Designing a nanobody against a bacterial DUF2442 protein

The nanobody covers a face of this DUF2442 domain-containing protein made mostly of beta strands, along with part of its C-terminal tail. All structures and outcomes here are computational predictions about the interface, and none is measured. Residues are numbered sequentially along each chain, not by an antibody scheme.

Target: MLHLIDAKYVSDYRIWVSFDDGSDGVVNLSNLLKGPIFEPLKEFDQFKAFTVDPELETVVWSNGADLAPEFLKAHLEPNH

Starting binder: QVQLQESGGGLVQPGGSLRLSCAASGDISSLYLSGWYRQSPGKQRELVATILTTPNGVHVYSVKGRFTISRENAKNAWYLQMNSLKPEDTGVYYCHAIRTKSGESWGQGTQVTVSS

Modelled complex:
Amino acid sequence: MLHLIDAKYVSDYRIWVSFDDGSDGVVNLSNLLKGPIFEPLKEFDQFKAFTVDPELETVVWSNGADLAPEFLKAHLEPNH
Amino acid sequence: QVQLQESGGGLVQPGGSLRLSCAASGDISSLYLSGWYRQSPGKQRELVATILTTPNGVHVYSVKGRFTISRENAKNAWYLQMNSLKPEDTGVYYCHAIRTKSGESWGQGTQVTVSS
Repeated sequence: MLHLIDAKYVSDYRIWVSFDDGSDGVVNLSNLLKGPIFEPLKEFDQFKAFTVDPELETVVWSNGADLAPEFLKAHLEPNH
Repeated sequence: QVQLQESGGGLVQPGGSLRLSCAASGDISSLYLSGWYRQSPGKQRELVATILTTPNGVHVYSVKGRFTISRENAKNAWYLQMNSLKPEDTGVYYCHAIRTKSGESWGQGTQVTVSS
């Protein structure tokens, strides 16, 4: 089971994430914030206000939105 | 707050290379983000590459494989090596820094023009 260890804001709608399998990378969420619960996150102050929830072991925003570790890992941008 | 100054821009033919330098006015080892953005005509400023410093380590991220960011803490500088340049890379390149969650710093920008 994949768990998120850490997440940090990078730029625009990009966050850096690290996982307990030793992998890490950047996810660009600019085209992935779809649906009513994610629409408020298009405001940058709201988007930046995420935390890593210790029980869900993933990123959570204050309005209750979250993204699964597997989803985040599947959408890692290539790092060159 | 750190003051930033870019250098190394200029005119280059497609396929050529440029190395941009960002000189900072003070210690850069504690910067949360130290990176490069660019702005092409008619477009919004976009991230090119950055170095993220966290308690878990230093993480390098570059949007394009043709571009490599590096940092020299002892010289208070970081660099963007741009290879295999294309006309689409034309724009103003800005160095950018954020110290530990407070205050962004931007350079004045350096023009890169890739033209045949």

At the start, binder Leu52, Thr54 and His59 in CDR2 gather around target Trp16, while CDR1 meets target Tyr9 and Val10. Framework residues reach target Ser11, Val26, Glu77 and Asn79. Each trial edits the binder and is compared with the running best.

Does L52I reduce the binder's affinity for the target? No, it is predicted to raise it. Both side chains lie against target Trp16, so the contacts alone do not explain the gain. Isoleucine branches closer to the backbone and may fit the ring more snugly. L52I is carried forward.

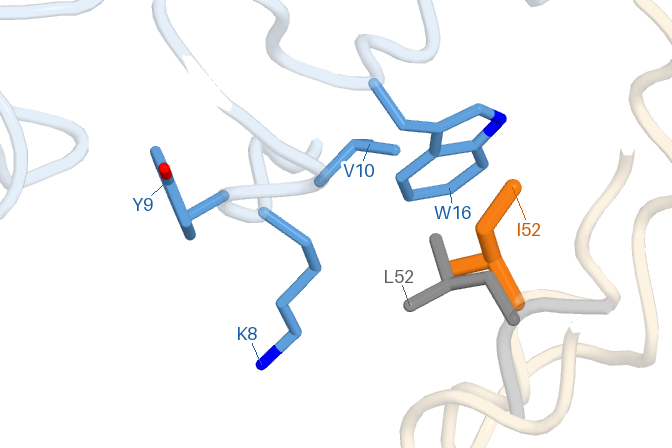
L52I near target Val10 and Trp16, with the old side chain gray, the new one orange and target residues blue. Here and below, any dashes link polar atoms that lie close in one sampled model; the discussion ignores those that don't recur across predictions.

After K101S, does the binder bind more or less avidly? Apparently neither; predicted binding looks unchanged. In this design, neither lysine nor serine at this CDR3 position keeps steady contact with the target. Lys101 stays.

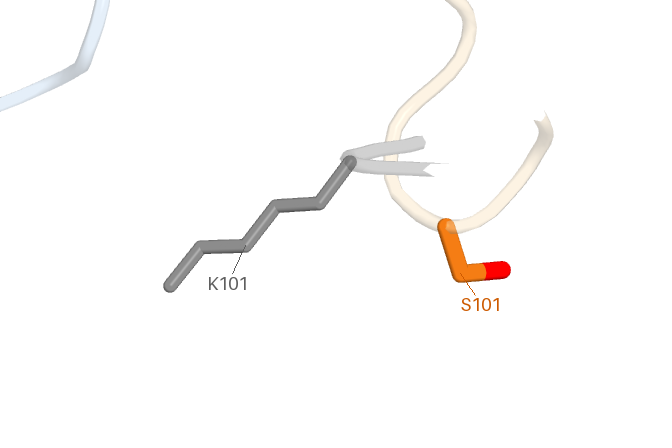
K101S, with the old binder laid onto the new pose and no target residue close enough to draw.

Does I52W improve or worsen binding? It worsens predicted binding greatly. Isoleucine rests on target Trp16, but with tryptophan no reliable binding arrangement emerges. A second large ring probably cannot fit here.

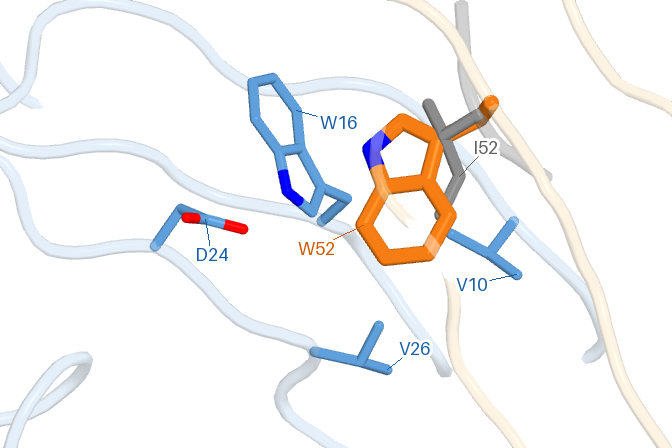
I52W laid onto the earlier pose, near target Val10, Trp16, Asp24 and Val26.

How does I52A alter the interaction? The modelled interaction is sharply diminished, and the binder cannot be placed with confidence. Alanine presumably leaves a gap where isoleucine meets target Trp16. With both extremes faring badly, the site seems to need a medium-sized hydrophobic group. Ile52 stays.

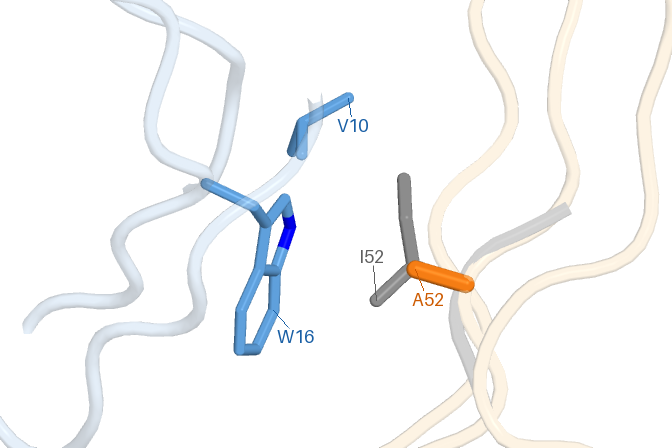
I52A laid onto the earlier pose, near target Val10 and Trp16.

True or false: Y32D strengthens binding. False; predicted binding is essentially unchanged. In CDR1, Tyr32 leans on target Lys8 and hydrogen-bonds to the backbone of target Tyr9. Aspartate only grazes Lys8, while binder Val63 gains a backbone hydrogen bond to target His80. That bond, or attraction to the lysine's positive charge, may offset the loss. The edit is not kept.

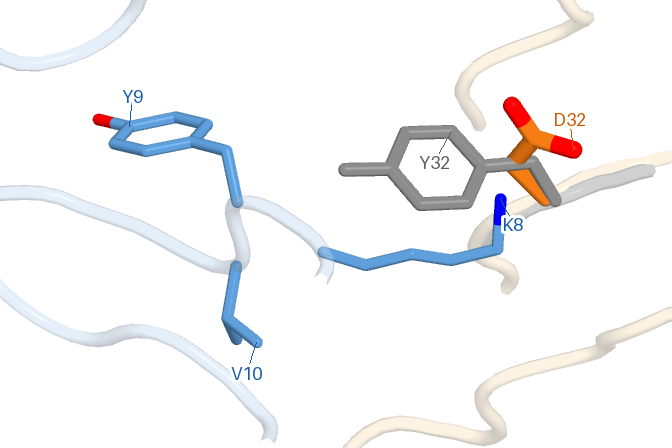
Y32D near target Lys8, Tyr9 and Val10.

Does T54Q reduce affinity? Yes, the predicted drop is large. Threonine sits against target Trp16, whereas the glutamine variant has no dependable pose. The longer polar side chain may crowd this part of CDR2, and it is dropped.

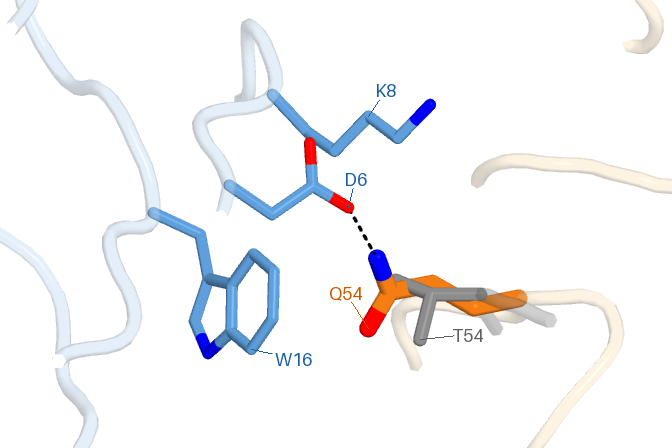
T54Q near target Asp6, Lys8 and Trp16.

After Y32K, is binding more or less avid? Less avid, the prediction suggests, and the binder's placement becomes uncertain. Lysine replaces the ring that touches target Lys8 and the hydroxyl suited to bonding with Tyr9. Since aspartate is tolerated, repulsion between the two lysines is a plausible cause. Tyr32 remains.

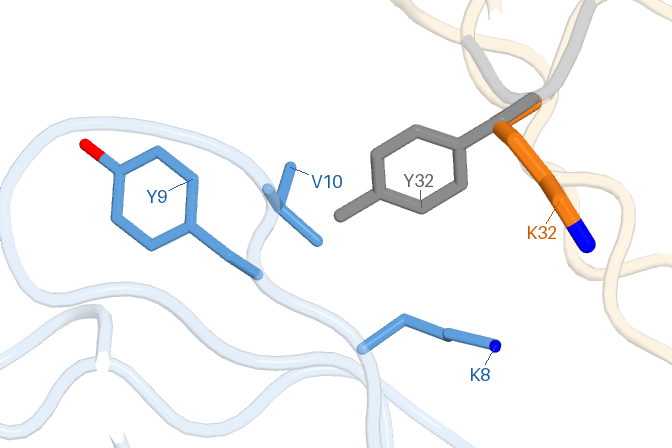
Y32K laid onto the earlier pose, near target Lys8, Tyr9 and Val10.

Does T50R improve or worsen binding? It makes computed binding far worse. This CDR2 threonine only brushes target Val10, yet arginine leaves no convincing complex. There is probably little room for a long, charged group beside that hydrophobic surface. Thr50 is retained.

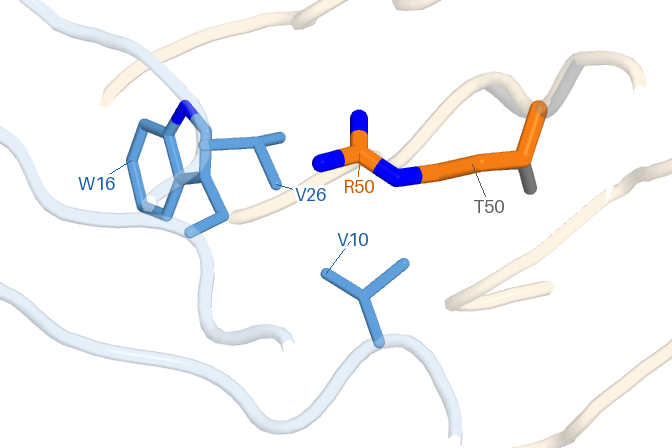
T50R laid onto the earlier pose, near target Val10, Trp16 and Val26.

How does L33F alter the interaction? The predicted interaction is greatly diminished. Leu33 in CDR1 nestles against target Val10, and with phenylalanine the binder finds no well-defined position. The ring is hydrophobic too, but likely too broad and rigid, so leucine stays.

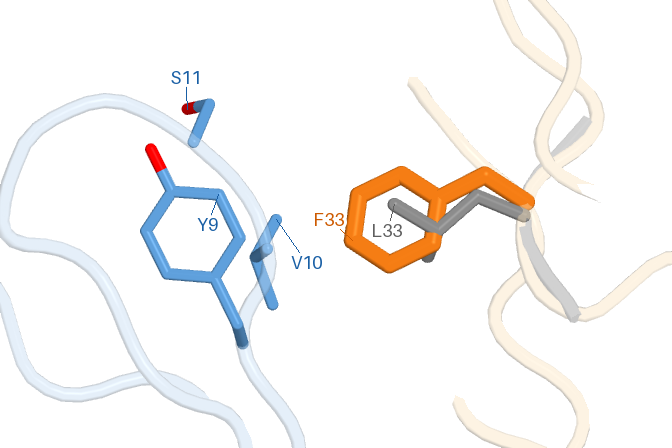
L33F laid onto the earlier pose, near target Tyr9, Val10 and Ser11.

True or false: Y32F strengthens binding. False; modelled binding gets weaker. Phenylalanine still touches target Lys8 and reaches Trp16, but lacks the hydroxyl to bond with the Tyr9 backbone. Binder Leu33 also loses contact with target Val10. The hydroxyl may hold the ring where it suits its neighbour, although the aspartate result shows that this bond is not indispensable. The edit is dropped.

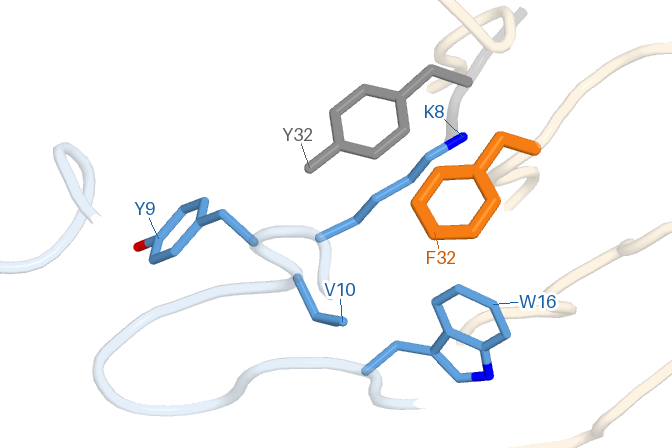
Y32F near target Lys8, Tyr9, Val10 and Trp16.

Does R99S reduce affinity? No, predicted affinity stays about the same. Neither residue at this CDR3 position engages the target steadily. Binder His59 picks up contact with target Asp24, and binder Ile98 with target Tyr9, without evident benefit. Arg99 stays.

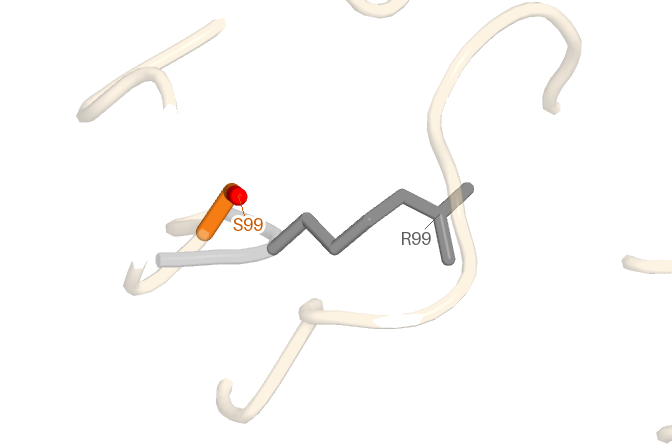
R99S, with no target residue close enough to draw.

After T54A, is binding more or less avid? More avid, by prediction. Alanine keeps threonine's contact with target Trp16. Elsewhere, binder Tyr37 regains a hydrogen bond to target Ser11, binder Leu47 meets target Arg14, and binder His59 meets target Asp24. A small, nonpolar side chain may let the surfaces settle together. T54A joins L52I in the running best.

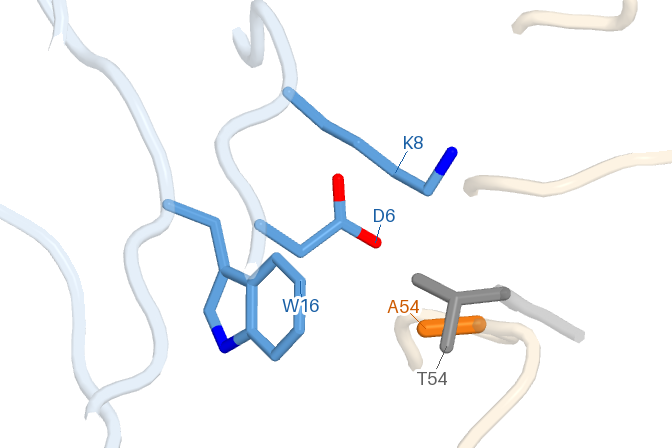
T54A near target Asp6, Lys8 and Trp16.

Does I98A improve or worsen binding? It improves predicted binding. Alanine gives up this CDR3 isoleucine's contact with target Tyr9, and binder Lys101 moves against that ring instead. Binder Tyr61 gains packing and a hydrogen bond with target Arg14, while losing its contacts with target Pro78 and Asn79. Binder Leu47 lets go of Arg14. Removing bulk seems to permit a better overall fit, and I98A is carried forward.

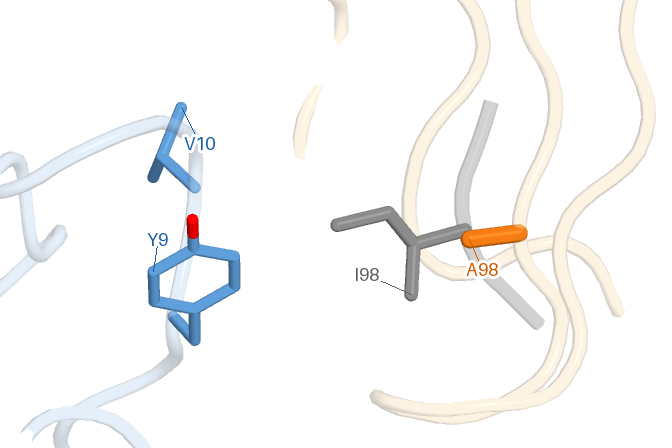
I98A near target Tyr9 and Val10.

How does N56R alter the interaction? The computed interaction is diminished. This CDR2 asparagine only skims target Trp16 and Ser18, whereas arginine reaches target Ile5. Binder Ser62 gains a backbone hydrogen bond with target His80, but binder Tyr61 loses its hold on target Arg14. The trade appears unfavorable, and Asn56 stays.

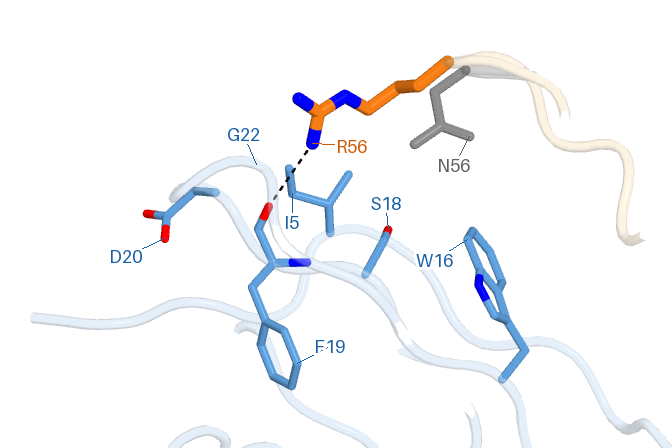
N56R near target Ile5, Trp16, Ser18 and Asp20.

True or false: A54S strengthens binding. False; predicted binding gets weaker. Serine touches target Trp16 just as alanine does, so the contacts offer no explanation. Threonine and glutamine also fare worse than alanine, suggesting that extra size or polarity is unwelcome here. Ala54 remains.

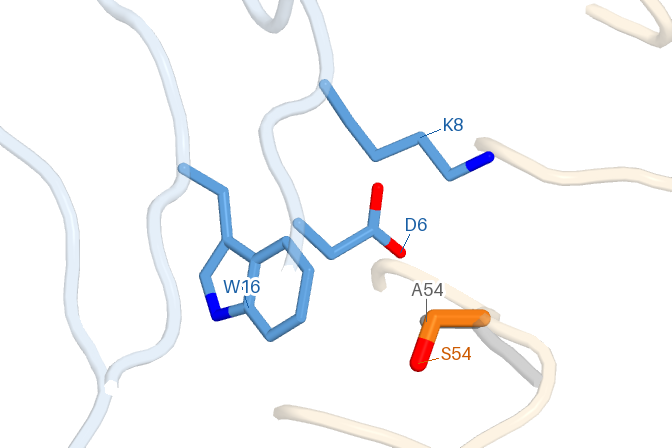
A54S near target Asp6, Lys8 and Trp16.

Does L33I reduce affinity? Yes, it is predicted to reduce it greatly. Isoleucine still meets target Val10, but binder Tyr61 loses its packing and hydrogen bond with target Arg14, which binder Leu47 touches instead. The different branching may shift the whole binder. Together with the phenylalanine result, this suggests that shape matters here beyond hydrophobicity. Leu33 stays.

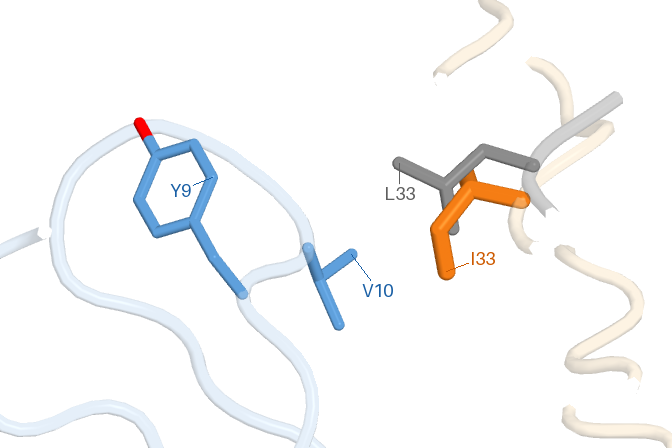
L33I near target Tyr9 and Val10.

After N56I, is binding more or less avid? Much less avid, according to the prediction. Isoleucine presses on target Trp16 and Ser18, which asparagine merely skims. However, binder Lys101 loses its contact with target Tyr9 and its hydrogen bonds to the backbone of target Lys48 and Phe50. As with arginine, closer contact here seems to cost contacts elsewhere. The edit is not kept.

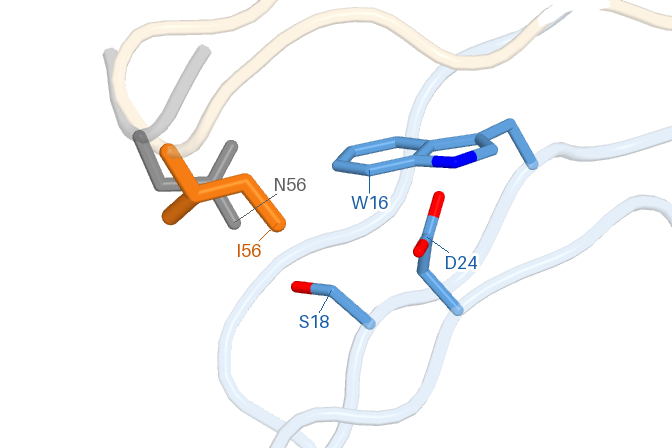
N56I near target Trp16, Ser18 and Asp24.

The best design overall carries L52I/T54A/I98A. It is predicted to bind far better than the starting binder, with moderate confidence in its modelled interface.

Final binder: QVQLQESGGGLVQPGGSLRLSCAASGDISSLYLSGWYRQSPGKQRELVATIITAPNGVHVYSVKGRFTISRENAKNAWYLQMNSLKPEDTGVYYCHAARTKSGESWGQGTQVTVSS

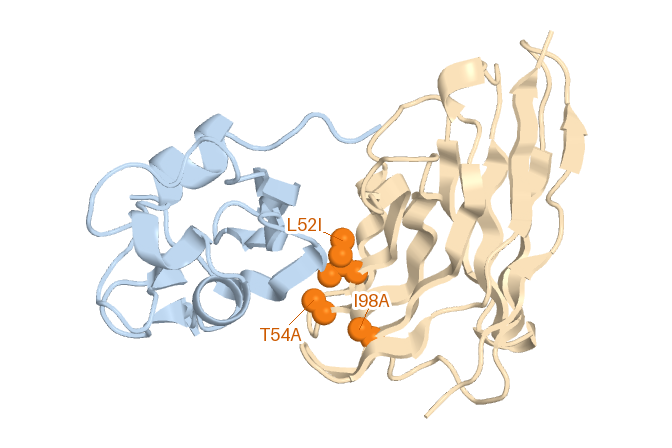
The final complex, with the target pale blue, the binder pale orange and side chains that differ from the start as orange spheres.

What does this target want from a binder? The predictions favor closely fitted hydrophobic side chains on target Trp16 and Val10: isoleucine at binder position 52, alanine at 54 and leucine at 33. Alanine is also favored over isoleucine at binder position 98. At 32, tyrosine bonds to the target Tyr9 backbone, though aspartate does about as well.

Polar contacts surround this core, mostly untested by direct edits. Binder Tyr37 bonds to target Ser11, binder His59 to target Asp24, and binder Tyr61 to target Arg14 and Glu77. The backbone of binder Val60 and Ser62 holds target Asn79. Binder Lys101, replaceable early on, ends up against target Tyr9 and bonded to the backbone of Lys48 and Phe50.

On the binder, the predictions argue against arginine at 50, much larger or smaller residues at 52, polar ones at 54, phenylalanine or isoleucine at 33, and lysine or phenylalanine at 32. At 56, they favor asparagine's light touch over the closer contact of arginine or isoleucine.